# Designing a minibinder for a ubiquitin-like domain-containing protein

Target, a ubiquitin-like domain-containing protein from Lamiales: MKLVAELLTGSLFYVEVKEDDTVGDLKREIGDQENLPTDRLIFILDDFYNNRTLMDNNETPLKDYGVRDSSHIYIFFEPADDIDSPTSCPKDSASNEPSSPNAAVT

Starting binder: SSSSSISKKIRKILKKLLKIFKEFFKKYKKKNSEKQAIYEVFKDKEFRNKVIKVAKENGASKDEVNYLFYLLLMEVQ

Predicted structure:
């Protein structure tokens, strides 16, 4: 079955999945196709009854959320930051080479 | 010291986006139930473009703009 996927920032695309695929399978497929962070994807199903359903259980088959051919999925993703441990943030960028091309001079 | 500046930045921007949402919501509420009006606002291209513009003007990255749409949707539903 073919789904319509959309980011509200302007990206719109089709994704093809099997009828027995799970939410996790869809996340993997979209992450690979669109080069998105698979582990931080958030899907909201936009159904025919103007309901929006958060599909947050990766093991649940898509059909159990009511996904079918031509279903419309809104795609979001979490930022990677804002962990409960801010002390592990990198602070310096001293790993890159400082360029000093002055090798002929003493 | 107390520096969740990214969270504080995101919250400040979200408050501005809620004002934009309410503006567009009034347009759709005239002909629709509250639930349907919320649904229609998020389909409106003018709304989406204004959210993107305002979020970026206030320092949101492209990824943060996408996340702000999610936060906005969760706030109003």
């Amino acid at each position: 079955m073919k789904l319509v996927a959309e980011l509200l920032t302007g990206s719109l695309f089709y994704v093809e999945v099997k009828e027995d695929d799970t939410v996790g399978d869809l996340k993997r497929e979209i992450g690979d196709q669109e080069n998105l962070p698979t582990d931080r994807l958030i899907f909201i199903l936009d159904d025919f009854y103007n309901n929006r359903t958060l599909m947050d259980n990766n093991e649940t088959p898509l059909k159990d959320y009511g996904v079918r051919d031509s279903s419309h999925i809104y795609i979001f993703f979490e930022p990677a930051d804002d962990i409960d441990s801010p002390t592990s943030c990198p602070k310096d960028s001293a790993s890159n080479e400082p360029s000093s091309p002055n090798a002929a001079v003493t | 010291s107390s520096s969740s500046s990214i969270s504080k930045k995101i919250r400040k921007i979200l408050k501005k986006l809620l004002k934009i949402f309410k503006e567009f919501f009034k347009k759709y509420k005239k002909k629709n139930s509250e639930k349907q009006a919320i649904y229609e606002v998020f389909k409106d291209k003018e709304f989406r473009n204004k959210v993107i513009k305002v979020a970026k003007e206030n320092g949101a990255s492209k990824d943060e703009v996408n996340y702000l749409f999610y936060l906005l949707l969760m706030e109003v539903q």

All structures and binding changes here are computer predictions, not laboratory measurements.

Variant 1. Problem: The binder swaps are I to W at position 38, I to Y at 52 and D to F at 63. I38 grazes target R52, I52 rests on target T9, and D63 on target F77. Should we worry about binding? Solution: Yes, it is predicted to worsen sharply, with no reliable pose. Three larger aromatic side chains may crowd the interface.

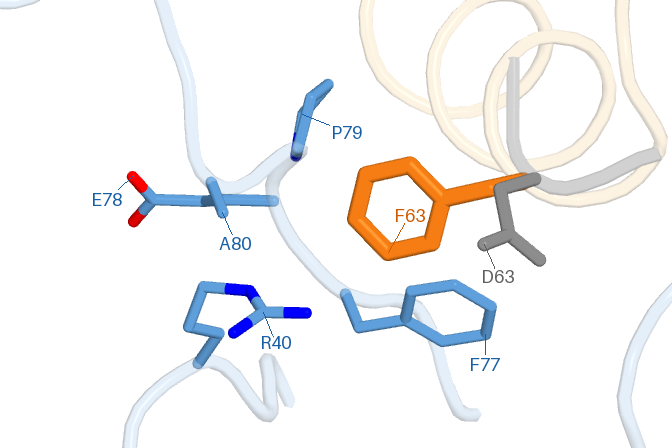
D to F at 63 near target R40, F77 and P79, with the variant laid onto the earlier pose (old side chain gray, new orange, target blue). Throughout, dashed lines are the polar contacts of just the one model drawn; the text follows the consensus of the predictions, so the two can differ.

Variant 2. Problem: Take S to K at position 5, F to Y at 25, Y to H at 39 and D to E at 63. S5 and F25 lack steady target contacts. Y39 hydrogen-bonds and packs with target D46 and R52 and touches N50, while D63 meets target F77. Is binding unaffected? Solution: Essentially, yes, in the prediction. H39 keeps only the bond to target D46, and the longer E63 forms a salt bridge with target R40, perhaps compensating. The starting design stays.

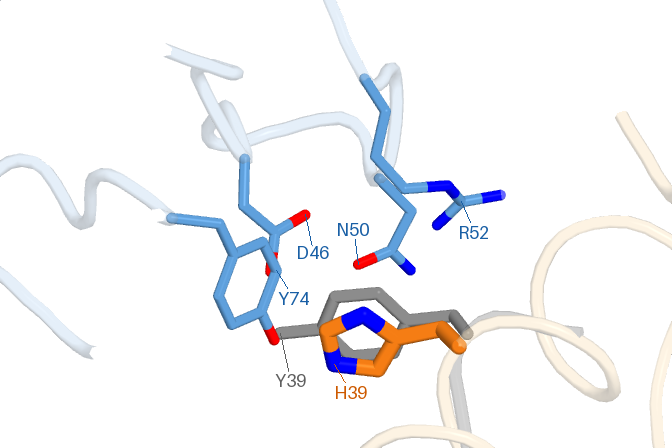
Y to H at 39 near target D46, N50 and R52, with the old binder laid onto the new pose.

Variant 3. Problem: The swaps are K to L at position 35, R to T at 48, Y to F at 70 and L to F at 73. K35 hydrogen-bonds to target N51, R48 forms a salt bridge with target E6, Y70 covers target I42, I44 and F76, and L73 meets target R52. Do they compromise binding? Solution: Yes, severely, the model suggests, and no convincing pose emerges. Losing polar groups at 35, 48 and 70 could matter, but none is tested alone.

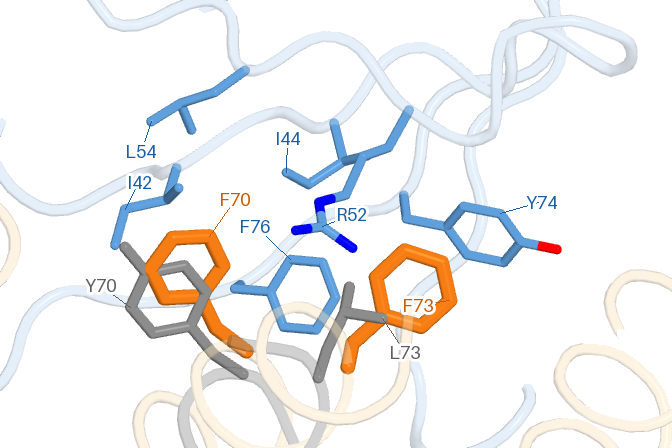
Y to F at 70 and L to F at 73 near target I42, I44, R52 and F76.

Variant 4. Problem: Consider I to Y at position 6, K to T at 35 and Q to E at 77. I6 brushes target D81, K35 bonds to target N51, and Q77 brushes target R52. Might this wreck binding? Solution: No, predicted binding holds level, and the swaps are not kept. Y6 and T35 make no lasting contact, E77 still skims target R52, and binder N66 stops packing on target F76. The K35 bond seems dispensable here.

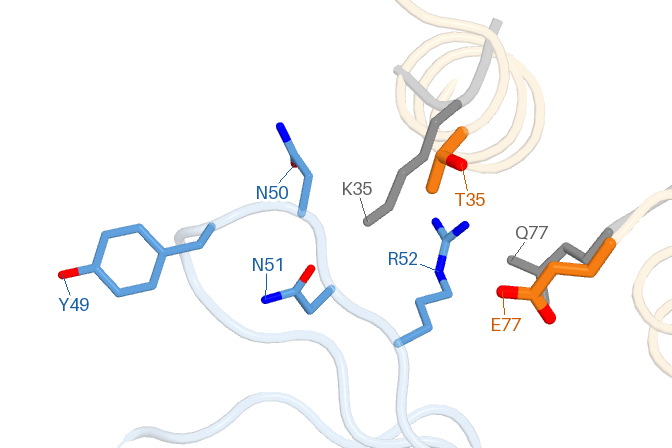
K to T at 35 and Q to E at 77 near target N50, N51 and R52.

Variant 5. Problem: The swaps are F to H at position 42, R to Q at 48, Y to R at 67 and Y to F at 70. On the target, F42 touches L8, R48 pairs with E6, Y67 lies against E78 and P79, and Y70 covers I42, I44 and F76. Would binding stay the same? Solution: No, predicted binding drops steeply and the pose is uncertain. As in variant 3, the charge at 48 and the hydroxyl at 70 both go, making either a suspect.

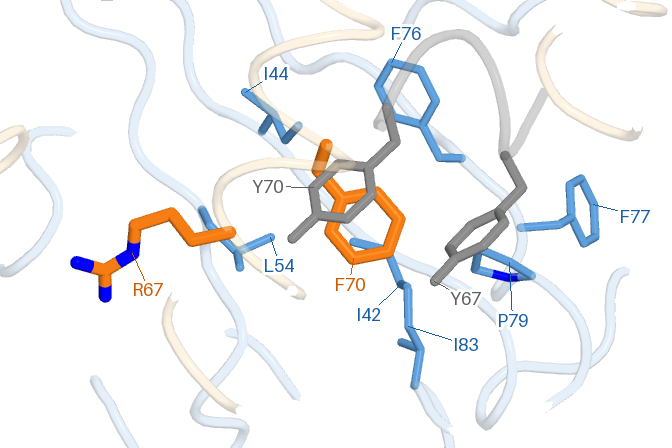
Y to F at 70 and Y to R at 67 near target I42, I44, F76 and P79.

Variant 6. Problem: Take I to L at position 10, I to T at 38 and Y to H at 39. I10 has no steady target partner, I38 grazes target R52, and Y39 engages target D46, N50 and R52. Is binding compromised? Solution: No, it is a predicted improvement and becomes the best design so far. H39 hydrogen-bonds to target D46, N50 and R52, and binder L73 gains target I44. A compact ring that donates and accepts hydrogen bonds plausibly suits this polar patch. Yet variant 2 carries H39 without a gain, so the accompanying swaps may matter.

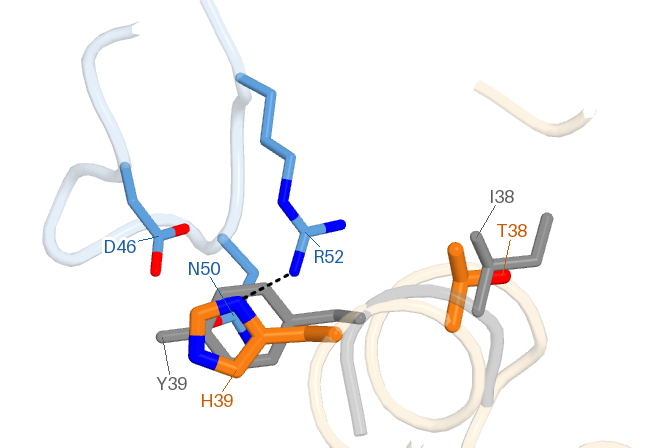
Y to H at 39 and I to T at 38 near target D46, N50 and R52.

Variant 7. Problem: The swaps are K to I at position 35, E to H at 64, F to I at 69 and L to N at 73. On the target, K35 bonds to N51, E64 touches P79, F69 spans L8, T9 and F76, and L73 meets I44, R52 and F76. Should we fear for binding? Solution: Yes, it is predicted to worsen. H64 adds target D82 and I83, and N73 hydrogen-bonds to target R52. However, I69 loses target T9, N73 loses target F76, and I35 and H39 give up bonds to target N51 and N50. The new contacts apparently cannot offset these losses.

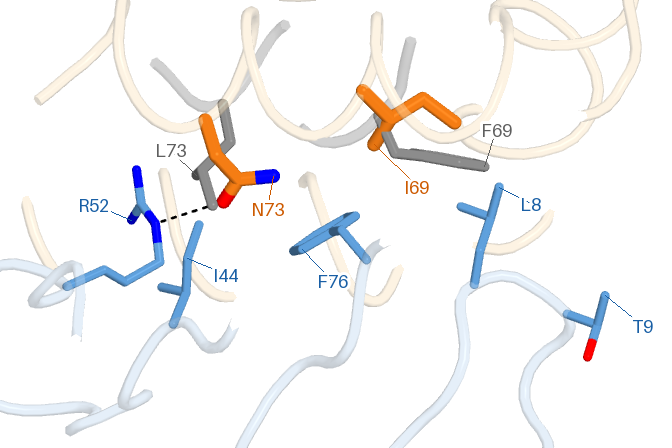
L to N at 73 and F to I at 69 near target L8, T9, I44, R52 and F76.

Variant 8. Problem: Consider F to I at position 42 and F to Y at 69. Both phenylalanines touch target L8, and F69 also meets T9 and F76. Is it true that binding is unaffected? Solution: No, the model expects a drop. I42 trades target L8 for R52, Y69 loses target T9, and binder H39 loses its bond to target D46. The smaller I42 or the added hydroxyl may unsettle packing around target L8.

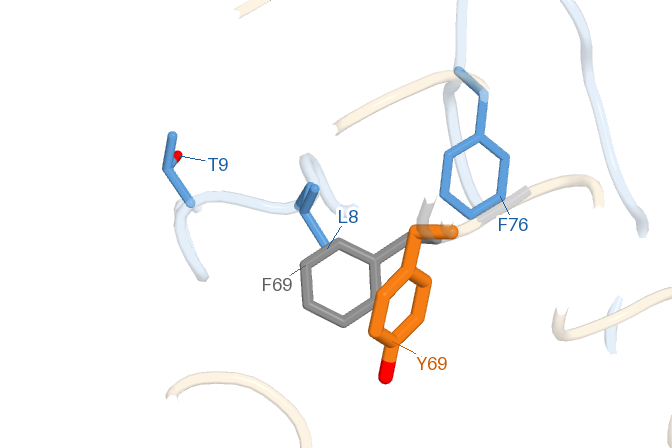
F to Y at 69 near target L8, T9 and F76.

Variant 9. Problem: Take Q to M at position 36 and E to L at 40. Q36 hydrogen-bonds to target N50, and E40 has no steady target contact. Does binding suffer? Solution: No, it is predicted to match the best design so far, which stays. M36 settles against target F48, perhaps offsetting the bonds that positions 36 and 39 lose to target N50.

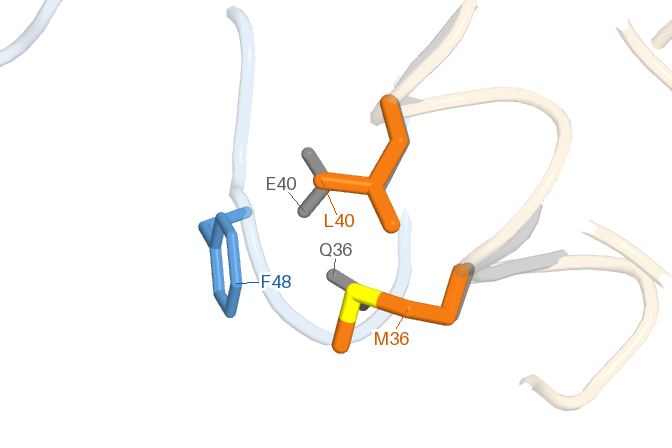
Q to M at 36 and E to L at 40, with target F48 and the old binder laid onto the new pose.

Variant 10. Problem: The swaps are K to R at position 12 and L to M at 73. K12 makes no lasting target contact, while L73 sits against target I44, R52 and F76. Could this damage binding? Solution: No, the model expects it to help, and both swaps are carried forward. M73 keeps those partners and adds target Y74, and binder F42 gains target R52. Since R12 stays off the interface, methionine's longer, flexible nonpolar chain is the likelier cause.

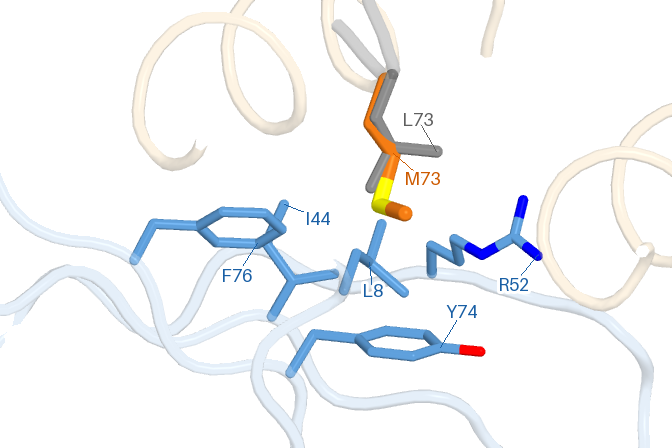
L to M at 73 near target I44, R52, Y74 and F76.

Variant 11. Problem: Consider R to F at position 48 and D to F at 63. R48 pairs with target E6 and touches L8, and D63 rests on target F77. Is binding left intact? Solution: No, predicted binding falls far, without a dependable pose. Phenylalanine cannot form the salt bridge to target E6, but F63 also appears in variant 1, so either swap could be responsible.

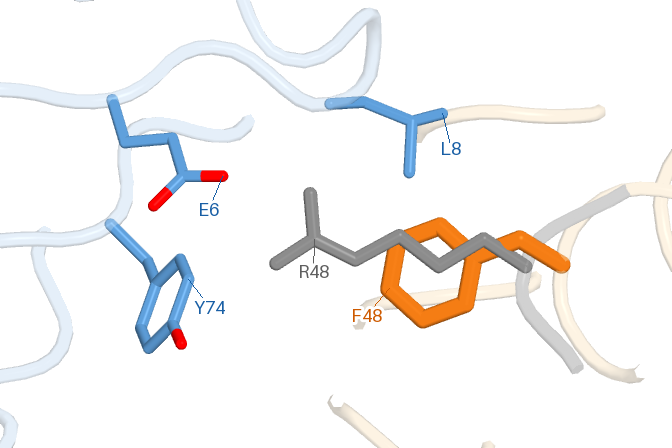
R to F at 48 near target E6, L8 and Y74.

Variant 12. Problem: Take E to Q at position 64 and V to T at 65, where the old residues just brush target P79 and T9, respectively. Is binding compromised? Solution: No, the prediction is about level, and neither swap is kept. Q64 packs against target P79, while T65 still only skims target T9. Swaps of similar size seem tolerated here.

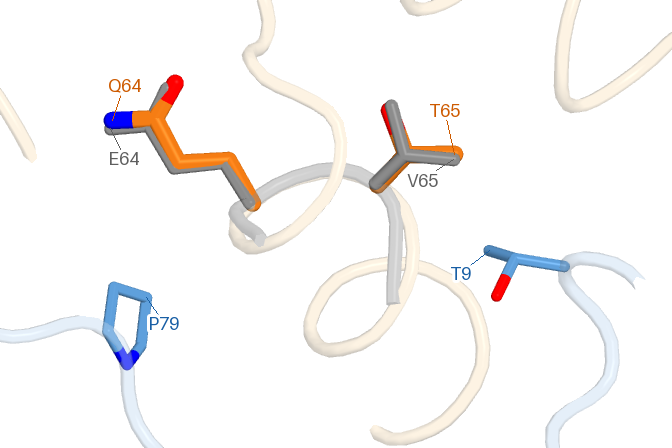
E to Q at 64 and V to T at 65 near target P79 and T9.

Variant 13. Problem: The swaps are S to L at position 2, S to F at 3, S to K at 5 and E to Q at 64. These loop serines lack steady target contacts, and E64 grazes target P79. Should we worry? Solution: No, binding is predicted to improve, and all four swaps join the best design so far. Q64 packs against target P79, but it does so in variant 12 without a gain. The new loop residues stay off the interface, so contacts do not explain the result.

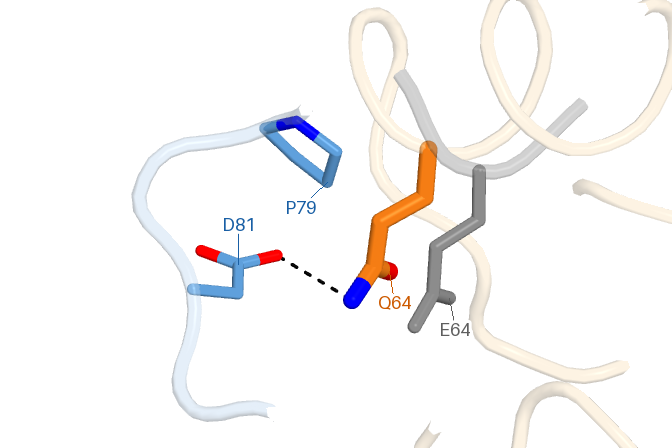
E to Q at 64 near target P79 and D81.

Variant 14. Problem: Consider L to M at position 18 and V to T at 65. L18 has no steady target partner, and V65 brushes target T9. Is binding unaffected? Solution: Essentially, yes, by prediction, so neither is kept. The pose shifts, T65 packs against target T9, and binder F42 leaves target L8, possibly an even trade.

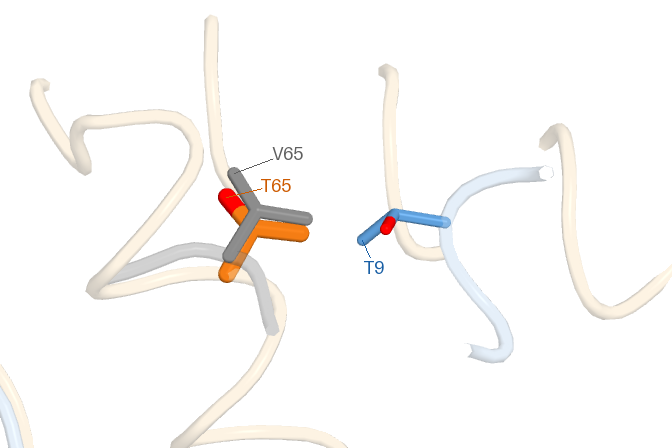
V to T at 65 beside target T9.

Variant 15. Problem: Now V to T at position 65 comes with E to M at 75. V65 skims target T9, and E75 has no lasting target contact. Does binding suffer? Solution: No, it is predicted to match the best design so far, which stays. T65 again meets target T9 as binder F42 loses target L8, and binder H39 adds packing on target R52. Position 65 seems indifferent between valine and threonine.

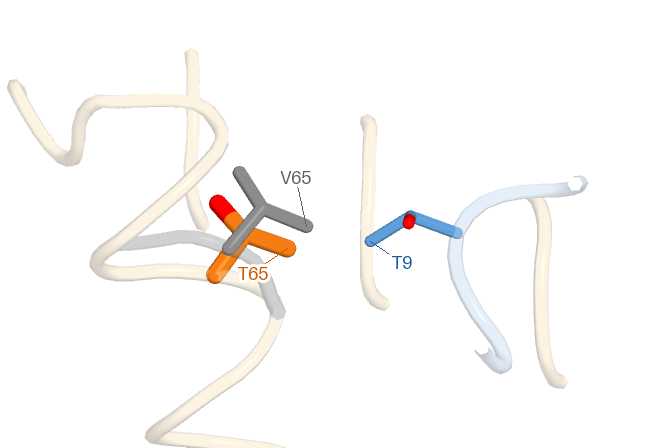
V to T at 65 with target T9.

Variant 16. Problem: The swaps are I to F at position 6, T to V at 38, H to Y at 39 and M to L at 73. I6 has no steady contact. On the target, T38 grazes R52, H39 bonds to D46, N50 and R52, and M73 touches I44, R52, Y74 and F76. Might this wreck binding? Solution: Yes, a large loss is predicted. The pose shifts, and Y39 and L73 retain only packing on target R52. Undoing two earlier swaps probably weakens both the polar and nonpolar patches.

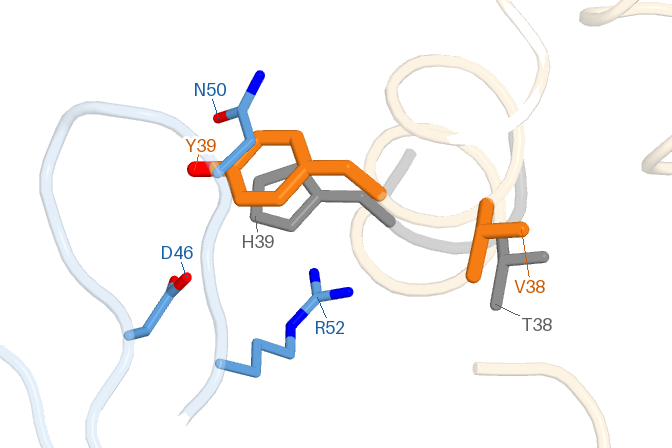
H to Y at 39 and T to V at 38 near target D46, N50 and R52.

Variant 17. Problem: Take S to L at position 7, K to L at 35 and F to V at 69. On the target, S7 brushes D82 and I83, K35 touches N50 and bonds to N51, and F69 spans L8, T9 and F76. Would binding be unchanged? Solution: No, predicted binding drops sharply. L35 adds target Y49 but loses its hydrogen bond, V69 loses target T9, and binder F42 and Q64 leave target L8 and P79. Since variant 4 tolerates losing the K35 bond, shrinking F69 is a plausible cause.

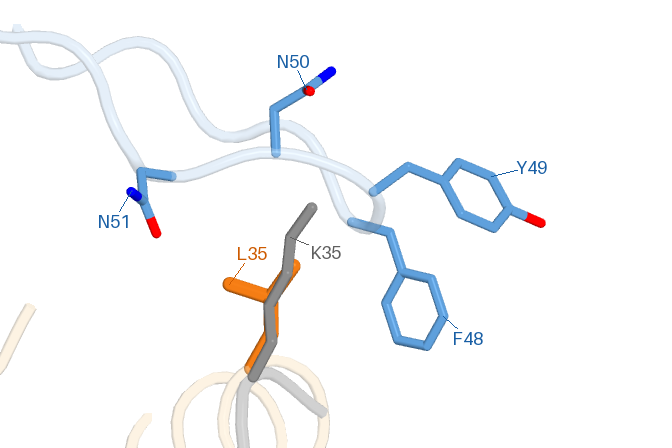
K to L at 35 near target Y49, N50 and N51, with the old binder laid onto the new pose.

Variant 18. Problem: Consider L to M at position 18, Q to M at 36 and K to S at 45. Only Q36 steadily contacts the target, hydrogen-bonding to N50. Is binding compromised? Solution: No, the prediction is about the same, and nothing is carried forward. M36 packs against target N50, again suggesting that this hydrogen bond is replaceable.

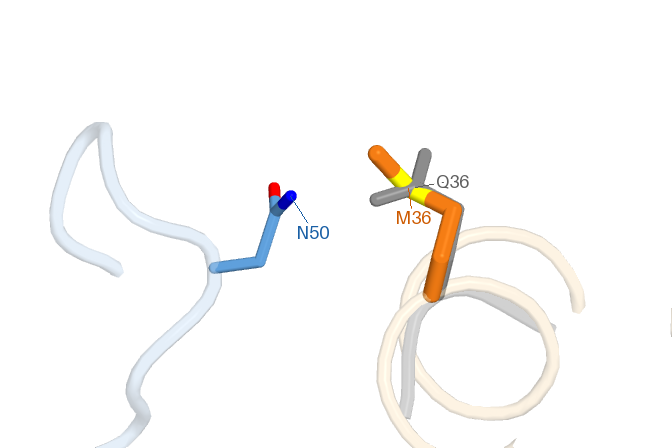
Q to M at 36 beside target N50.

Variant 19. Problem: The swaps are I to E at position 52, D to E at 63, Y to A at 67 and Y to F at 70. On the target, I52 meets T9, D63 meets F77, Y67 touches I42, E78 and P79, and Y70 covers I42, I44 and F76. Should we worry about binding? Solution: Yes, it is predicted to be far weaker. E63 pairs with target R40 and F70 adds target L54, but E52 only skims target T9, A67 loses its contacts, and binder Q64 leaves target P79. Lost packing is a likely cause, though the missing hydroxyl at 70 may contribute.

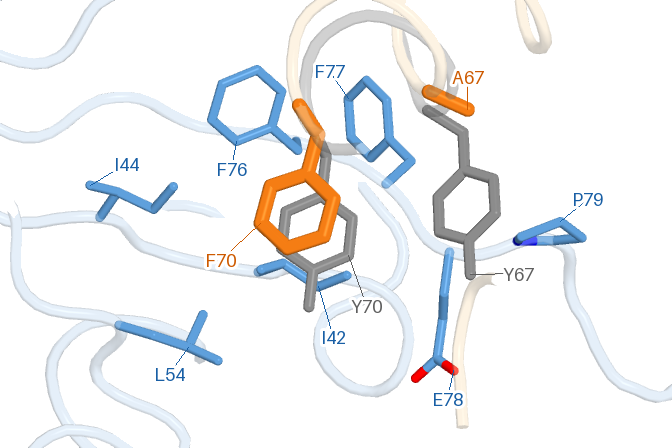
Y to F at 70 and Y to A at 67 near target I42, I44, F76 and P79.

The best design overall is variant 13, which includes the swaps from variants 6 and 10. It has a confidently modelled interface and is predicted to bind far better than the start.

Final binder: SLFSKISKKLRRILKKLLKIFKEFFKKYKKKNSEKQATHEVFKDKEFRNKVIKVAKENGASKDQVNYLFYLLMMEVQ

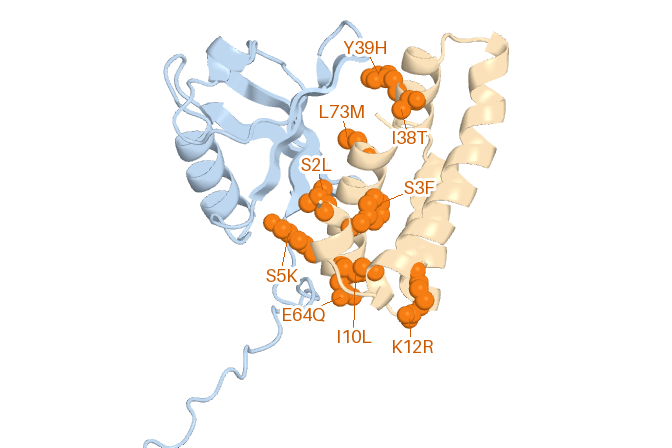
The final complex, with the target pale blue, the binder pale orange and side chains that differ from the start as orange spheres.

The predictions favor a binder that covers the target's nonpolar strand residues L8, I42, I44 and F76 with large side chains: phenylalanine at 42 and 69, tyrosine at 67 and 70, and methionine at 73. Binder I52 rests on target T9, and binder N66 hydrogen-bonds to the backbone of target I75 and F77, though N66 is never varied. For the polar contacts, the predictions favor histidine at 39, alongside threonine at 38, facing target D46, N50 and R52, and arginine at 48 facing target E6. Binder positions 35, 36, 64 and 65 appear more forgiving.

Every variant replacing F42, R48, I52, Y67, F69 or Y70, or placing phenylalanine at 63, has worse predicted binding. These swaps always come with others, so individual blame is uncertain, but the predictions favor avoiding them, even where they offer a new contact.